The target is the VPS9 domain of mouse Ras and Rab interactor 3.

Target sequence: HSRDGSLQQLKENQLVVLATTTTDLGVTTSVPEVAVMEKILQKLTSMHKAYSPGKKISILLKTCKLIYDSMALGNPGKPYGADDFLPVLMYVLARSNLTEMLLNVEYMMELMDPALQLGEGSYYLTTTYGALEHIKNYDKITVT

Starting minibinder: MNIQGKKDLIKQIKRKIRMAQKKVKDLEKSPEDNKKDIAYFKRLVRLLRQLLAYFERLLKRLQ

All structures and binding effects here are predicted rather than measured, and they may be mistaken.

The first mutant combines Met1Arg, Met19Tyr and Phe55Asn. In the starting binder, Met1 rests on the target's Glu133 and hydrogen bonds through its backbone to Asn137, while Met19 touches target Leu118 and Phe55 covers target Gly130. According to the prediction, this mutant binds far worse than the start, which remains the running best. No reliable bound arrangement emerges, so contacts cannot explain the drop. Losing a broad nonpolar cover for the glycine may hurt, but the other mutations could also be responsible.

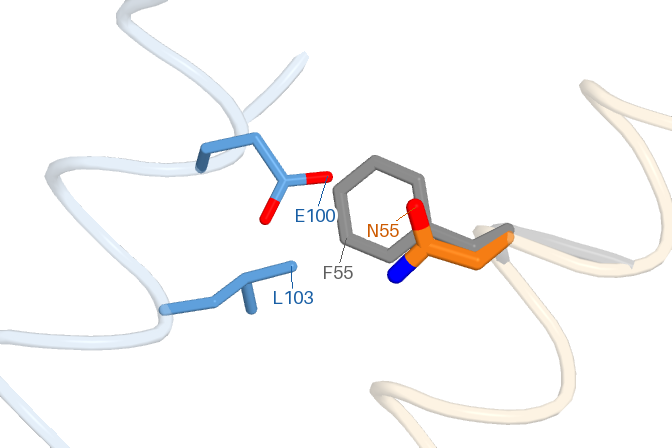
Phe55Asn, with the old binder overlaid on the new pose, showing the old side chain in gray, the new one in orange, and target Glu100 and Leu103 in blue. In every panel, a dashed line is a polar contact in that particular model; the description keeps to bonds found in a majority of the models.

Next come Met1Ser, Leu47Met and Leu48Tyr. Met1 lies against target Glu133, and both leucines, on the binder's second helix, meet target Tyr123. The predicted effect on binding is favorable, and this becomes the running best. Ser1 makes no lasting contact, while Met47 and Tyr48 stay against Tyr123, with Tyr48 adding a hydrogen bond to its backbone. A better fit around that target ring is plausible, though no single mutation can take the credit.

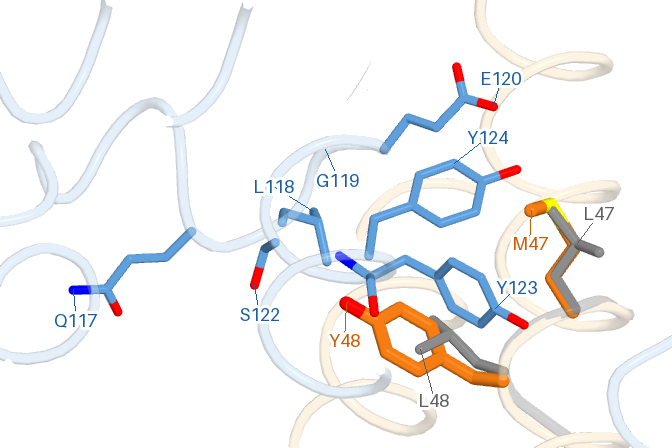
Leu48Tyr and Leu47Met beside target Tyr123 and its neighbors, including Leu118 and Glu120.

The binder is then altered by Phe41Tyr, Tyr48Lys and Leu58His, at positions touching target Leu118, Tyr123 and His134, respectively. Its modelled grip loosens, and the mutations are dropped. Tyr41 and His58 keep the same partners, but Lys48 leaves Tyr123 to hydrogen bond with the backbone of target Leu118. The likeliest cost is placing a charge where a largely nonpolar side chain met the target's ring.

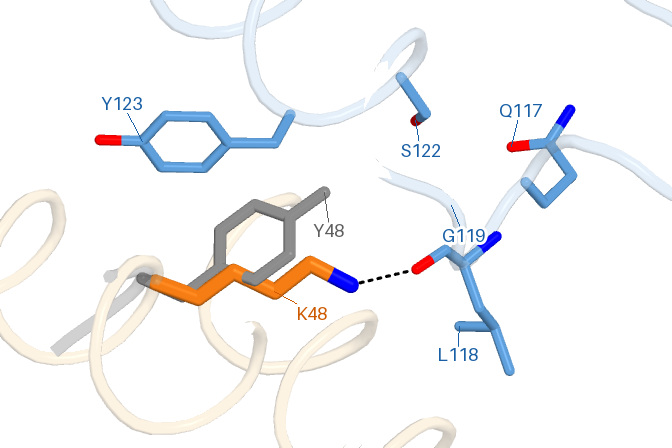
Tyr48Lys with target Gln117, Leu118, Gly119, Ser122 and Tyr123.

Met47Gln, Tyr54Trp and Arg57Lys all fall on the second helix. Met47 touches target Tyr123, Tyr54 sits against target Ala82, Asp83 and Leu86, and Arg57 forms a salt bridge with that aspartate. For this mutant, we'd expect weaker binding than the running best's. The replacements keep those contacts and Trp54 also reaches target His134, but binder Arg43 loses its salt bridge to target Glu120. Glutamine's polarity or tryptophan's bulk may disturb the fit.

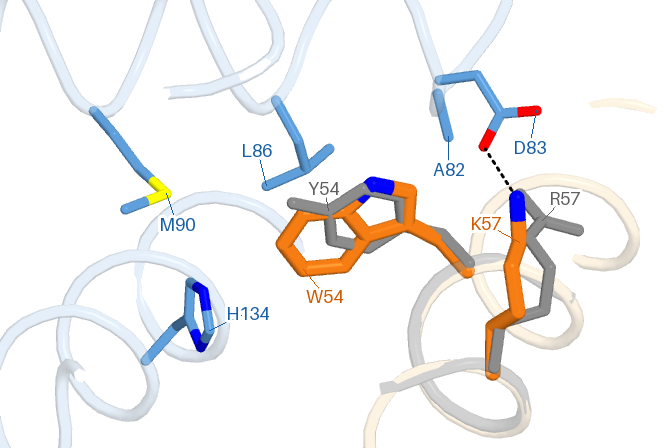
Tyr54Trp and Arg57Lys with target Ala82, Asp83, Leu86, Met90 and His134.

On the first helix, Lys6Tyr and Leu9His replace a lysine that grazes target Glu133 and His134 and a leucine lying over target Gly130. The mutant is predicted to bind much like the running best, so it is set aside. Tyr6 hydrogen bonds to target His134, His9 does so to the backbone of target Thr126, and both pack more widely. Such bonds may only repay the cost of taking polar groups out of water.

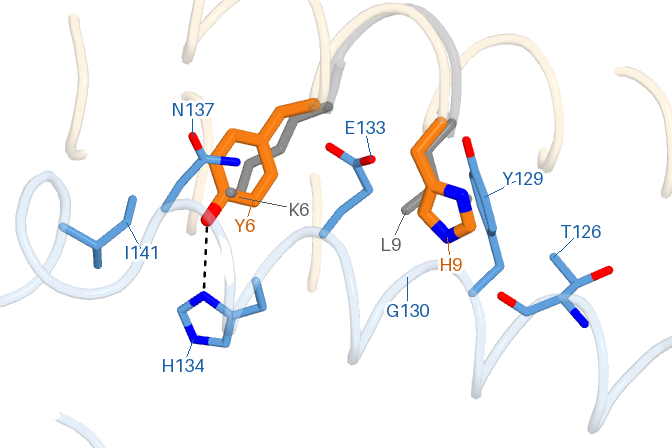
Lys6Tyr and Leu9His along the target helix bearing Thr126, Gly130, His134 and Ile141.

Gln12Leu changes a first-helix residue in faint contact with target Met109 and Thr126. Its computed effect on binding is slightly favorable, and it joins the running best. Leu12 settles against Thr126, where the threonine's methyl group probably suits a nonpolar neighbor.

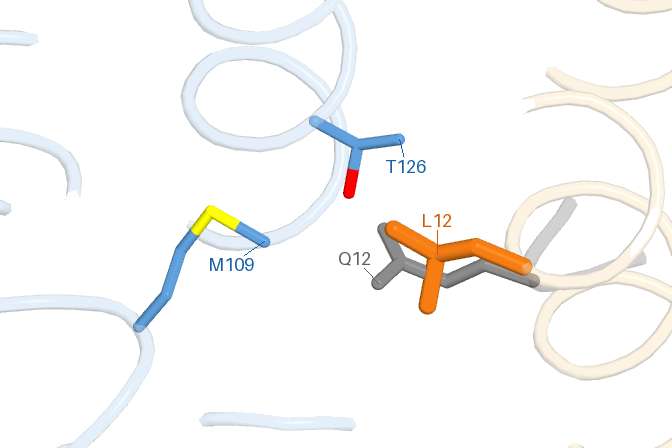
Gln12Leu near target Met109 and Thr126.

The first helix next receives Lys6Val and Ala20Asn. Lys6 skims target Glu133, His134 and Asn137, and Ala20 has no consistent partner. The predicted grip tightens slightly, so both mutations carry forward. Val6 remains peripheral and Asn20 only brushes target Leu118. Nearby, binder Lys16 and Met19 gain contacts with target Gln117, although Leu12 eases away from target Thr126. The small benefit may come from a shift in how the helix sits.

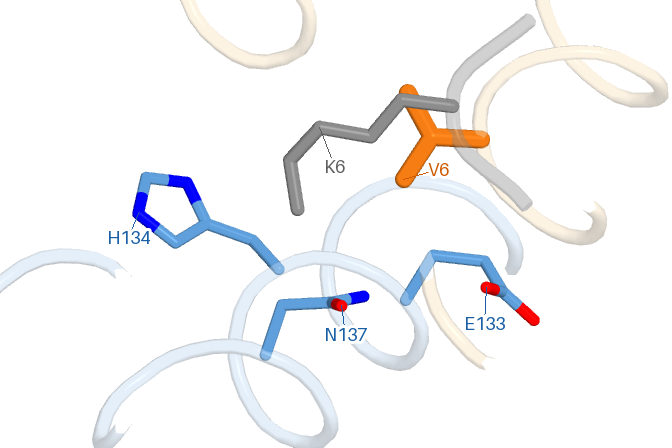
Lys6Val opposite target Glu133, His134 and Asn137.

Leu58Asn replaces a leucine late in the second helix that leans on target His134 and Ile141. We'd expect binding on par with the running best's, and leucine stays. Asn58 trades that packing for a hydrogen bond to His134, apparently an even exchange.

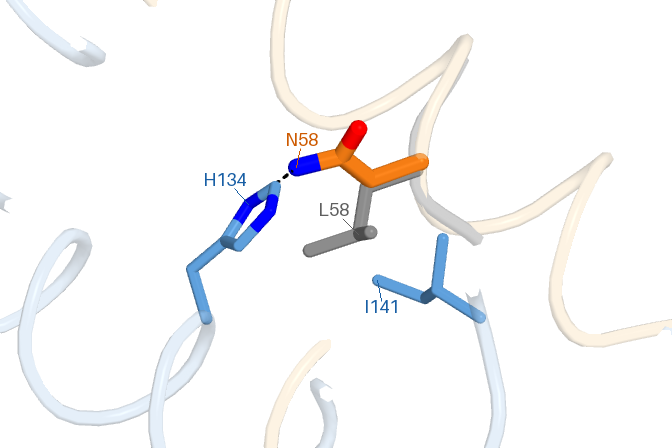
Leu58Asn beside target His134 and Ile141.

Met19Gln swaps out a first-helix methionine lying against target Gln117 and Leu118. The prediction shows essentially no difference in binding, and the running best stands. Gln19 hardly reaches Leu118, but binder Phe41 picks up contact there, which may offset the loss.

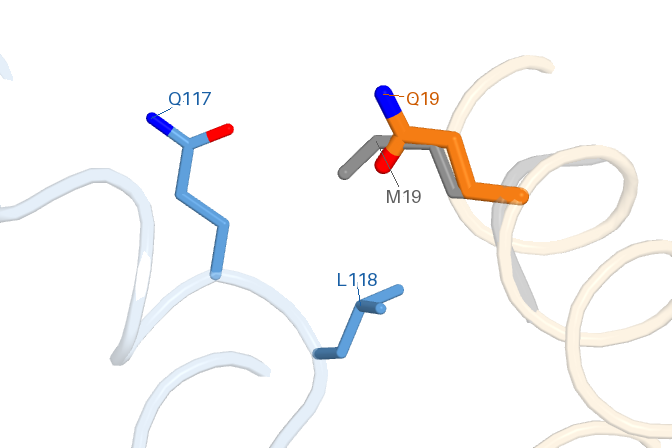
Met19Gln with target Gln117 and Leu118.

Leu58Phe puts an aromatic ring in place of the leucine touching target His134 and Ile141. The modelled effect on binding is neutral, so it is not kept. Phe58 holds those partners and adds target Asn137. This spot seems to have room for a larger side chain without rewarding it.

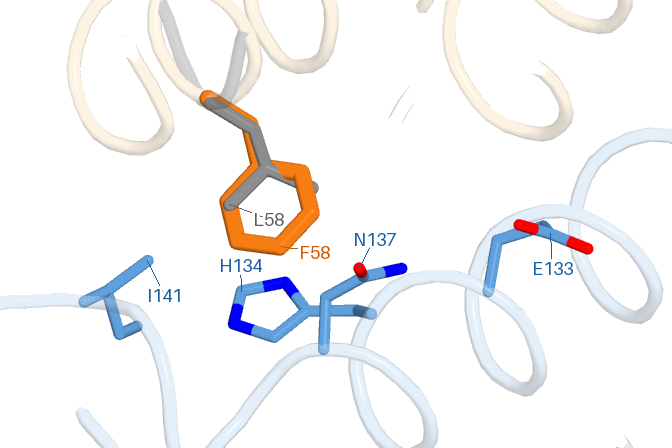
Leu58Phe with target Glu133, His134, Asn137 and Ile141.

Tyr40Lys alters the early part of the second helix, where the tyrosine covers target Gly119 and hydrogen bonds to the backbone of target Glu120. The computed grip stays about as it was, and the running best is unchanged. Lys40 gives up those interactions and merely grazes target Leu118, suggesting that the tyrosine contributes less than its contacts imply.

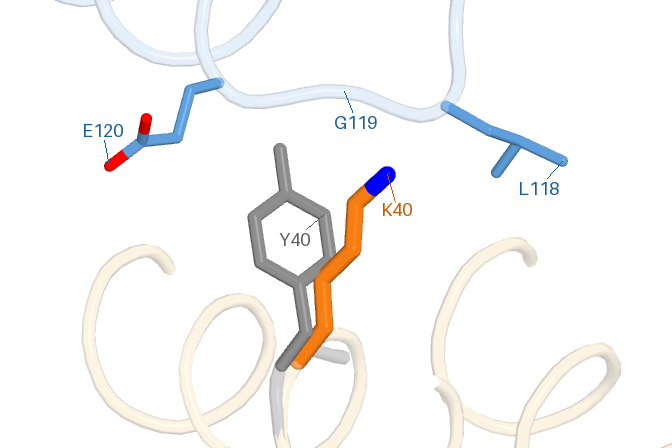
Tyr40Lys near target Leu118, Gly119 and Glu120.

Leu12Gln, Tyr54Ser and Leu58Asn arrive together. Leu12 lightly touches target Met109 and Thr126, Tyr54 spans target Ala82, Asp83, Leu86 and His134, and Leu58 meets target His134 and Ile141. Expected binding is level with the running best's, and none is adopted. Gln12 remains marginal, Ser54 hydrogen bonds to Asp83, and Asn58 still touches His134. The serine's bond may partly compensate, but the contacts don't fully explain why losing so much packing is tolerated.

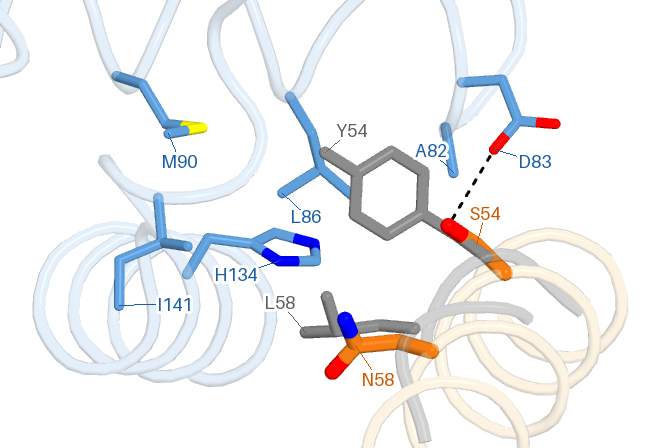
Tyr54Ser and Leu58Asn with target Ala82, Asp83, Leu86, His134 and Ile141.

Lys16Asn shortens a first-helix side chain that hydrogen bonds to target Ser122 and the backbone of target Gln117. By the prediction, this mutant binds about as well as the running best, which keeps its lysine. Asn16 only skims target Ser122 and Thr126. The lost bonds were perhaps worth little, since holding a flexible lysine still has its own cost.

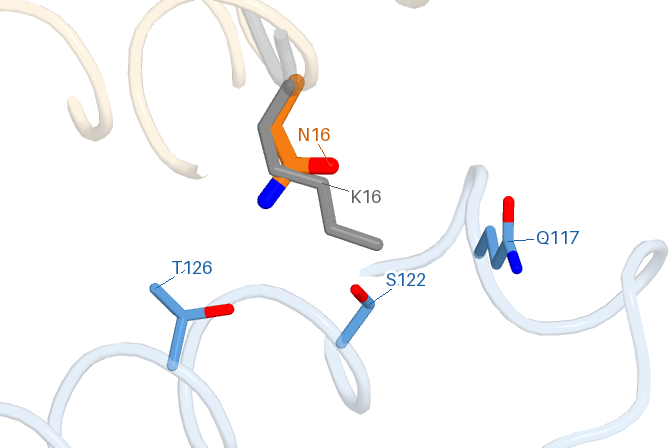
Lys16Asn with target Gln117, Ser122 and Thr126.

Tyr48Leu restores the starting residue, removing a tyrosine that contacts target Tyr123 and Thr126 and hydrogen bonds to the former's backbone. The predicted effect on binding is negligible, and Tyr48 is retained. Leu48 still lies against Tyr123, so nonpolar contact probably matters more here than the hydrogen bond. That fits the weaker predicted binding of the Lys48 mutant, and cautions against crediting tyrosine alone for the earlier gain.

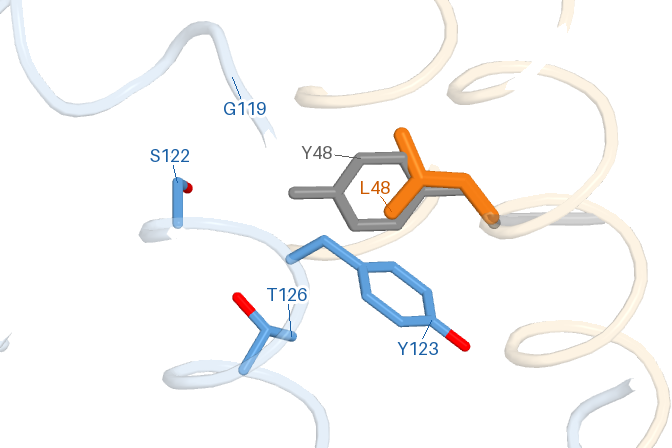
Tyr48Leu with target Gly119, Ser122, Tyr123 and Thr126.

Near its C-terminus, the binder is changed by Arg61Lys, at a residue resting on target Ile141. Its modelled hold is much the same, so arginine stays. Lys61 keeps the positive charge but scarcely reaches the isoleucine, suggesting that this edge contact is minor.

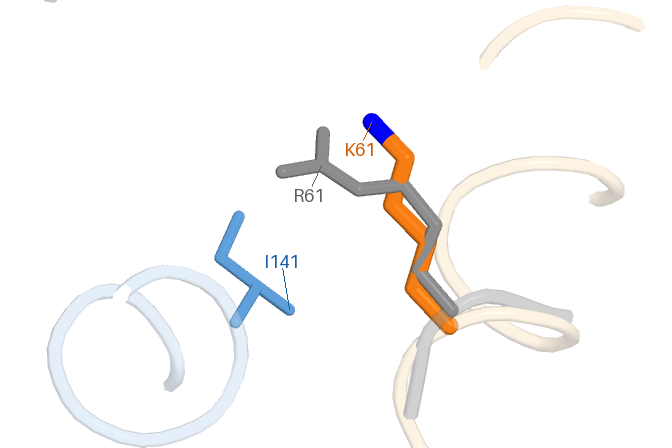
Arg61Lys beside target Ile141.

Another mutant pairs Gly5Arg with Arg61Lys. Gly5, on the first helix, is just within reach of target Glu133, while Arg61 lies on target Ile141. We'd expect binding comparable to the running best's, and neither mutation is kept. Lys61 maintains its contact this time, and Arg5 forms a salt bridge with Glu133. It also approaches target Lys136, whose like charge may cancel the benefit.

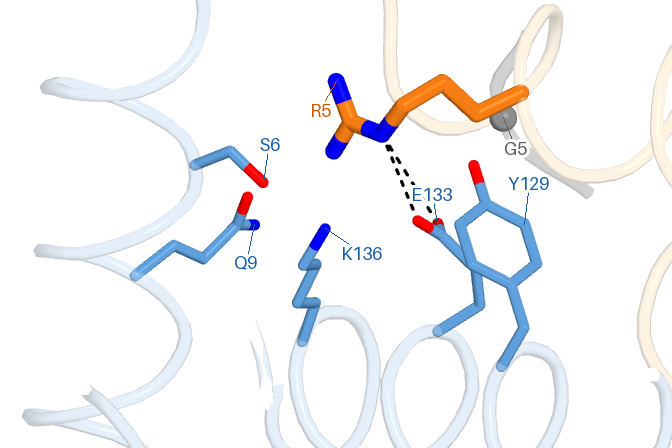
Gly5Arg among target Ser6, Gln9, Tyr129, Glu133 and Lys136.

Gln50Tyr and Leu51Asn change the middle of the second helix. Gln50 brushes target Tyr80, Gly81 and Ala82, and Leu51 nestles against target Tyr123 and Thr127. The mutant is predicted to bind about the same as the running best and does not replace it. Tyr50 lies on Gly81, while Asn51 stays against Tyr123 and hydrogen bonds to Thr127. These additions may balance the loss of leucine's nonpolar surface.

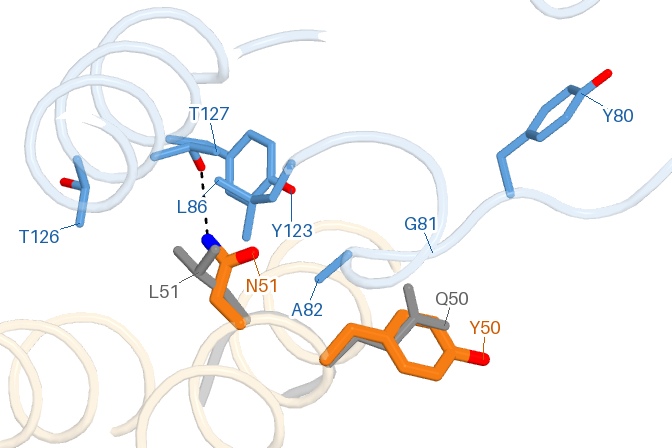
Leu51Asn and Gln50Tyr with target Tyr80, Gly81, Ala82, Tyr123 and Thr127.

The best design overall carries Met1Ser, Lys6Val, Gln12Leu, Ala20Asn, Leu47Met and Leu48Tyr. It is predicted to bind far better than the start, with a confidently modelled interface.

Final sequence: SNIQGVKDLIKLIKRKIRMNQKKVKDLEKSPEDNKKDIAYFKRLVRMYRQLLAYFERLLKRLQ

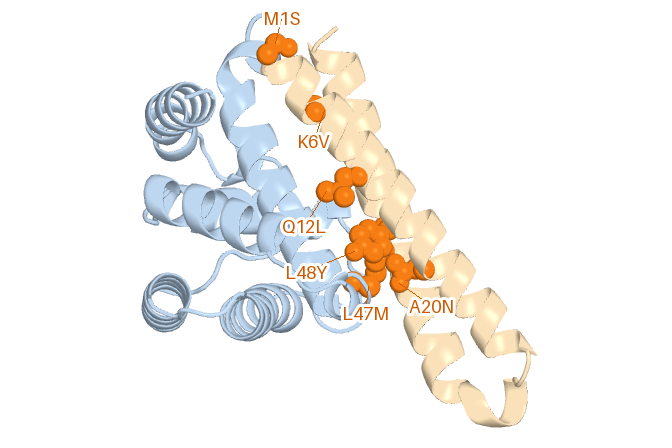
The whole final complex, with the target in pale blue, the binder in pale orange and side chains that differ from the start as orange spheres.

The predictions favor a binder whose second helix surrounds target Tyr123 with largely nonpolar side chains: methionine at 47, tyrosine or leucine at 48, and leucine at 51, where asparagine is also tolerated alongside Tyr50. Binder Phe55 and Leu9 cover target Gly130, while Arg43 and Arg57 pair with target Glu120 and Asp83. These are sensible features to preserve, though none of those residues is changed alone. On the first helix, leucine at 12 and the combination of Val6 and Asn20 bring small predicted gains.

Binder positions 16, 19, 40, 58 and 61 accept the single substitutions tried, and extra hydrogen bonds or salt bridges do not reliably improve predicted binding. The warnings come from combined mutations and so remain inferences, but the predictions favor avoiding a charge at 48, a polar side chain at 47, extra bulk at 54 and a small polar replacement for Phe55.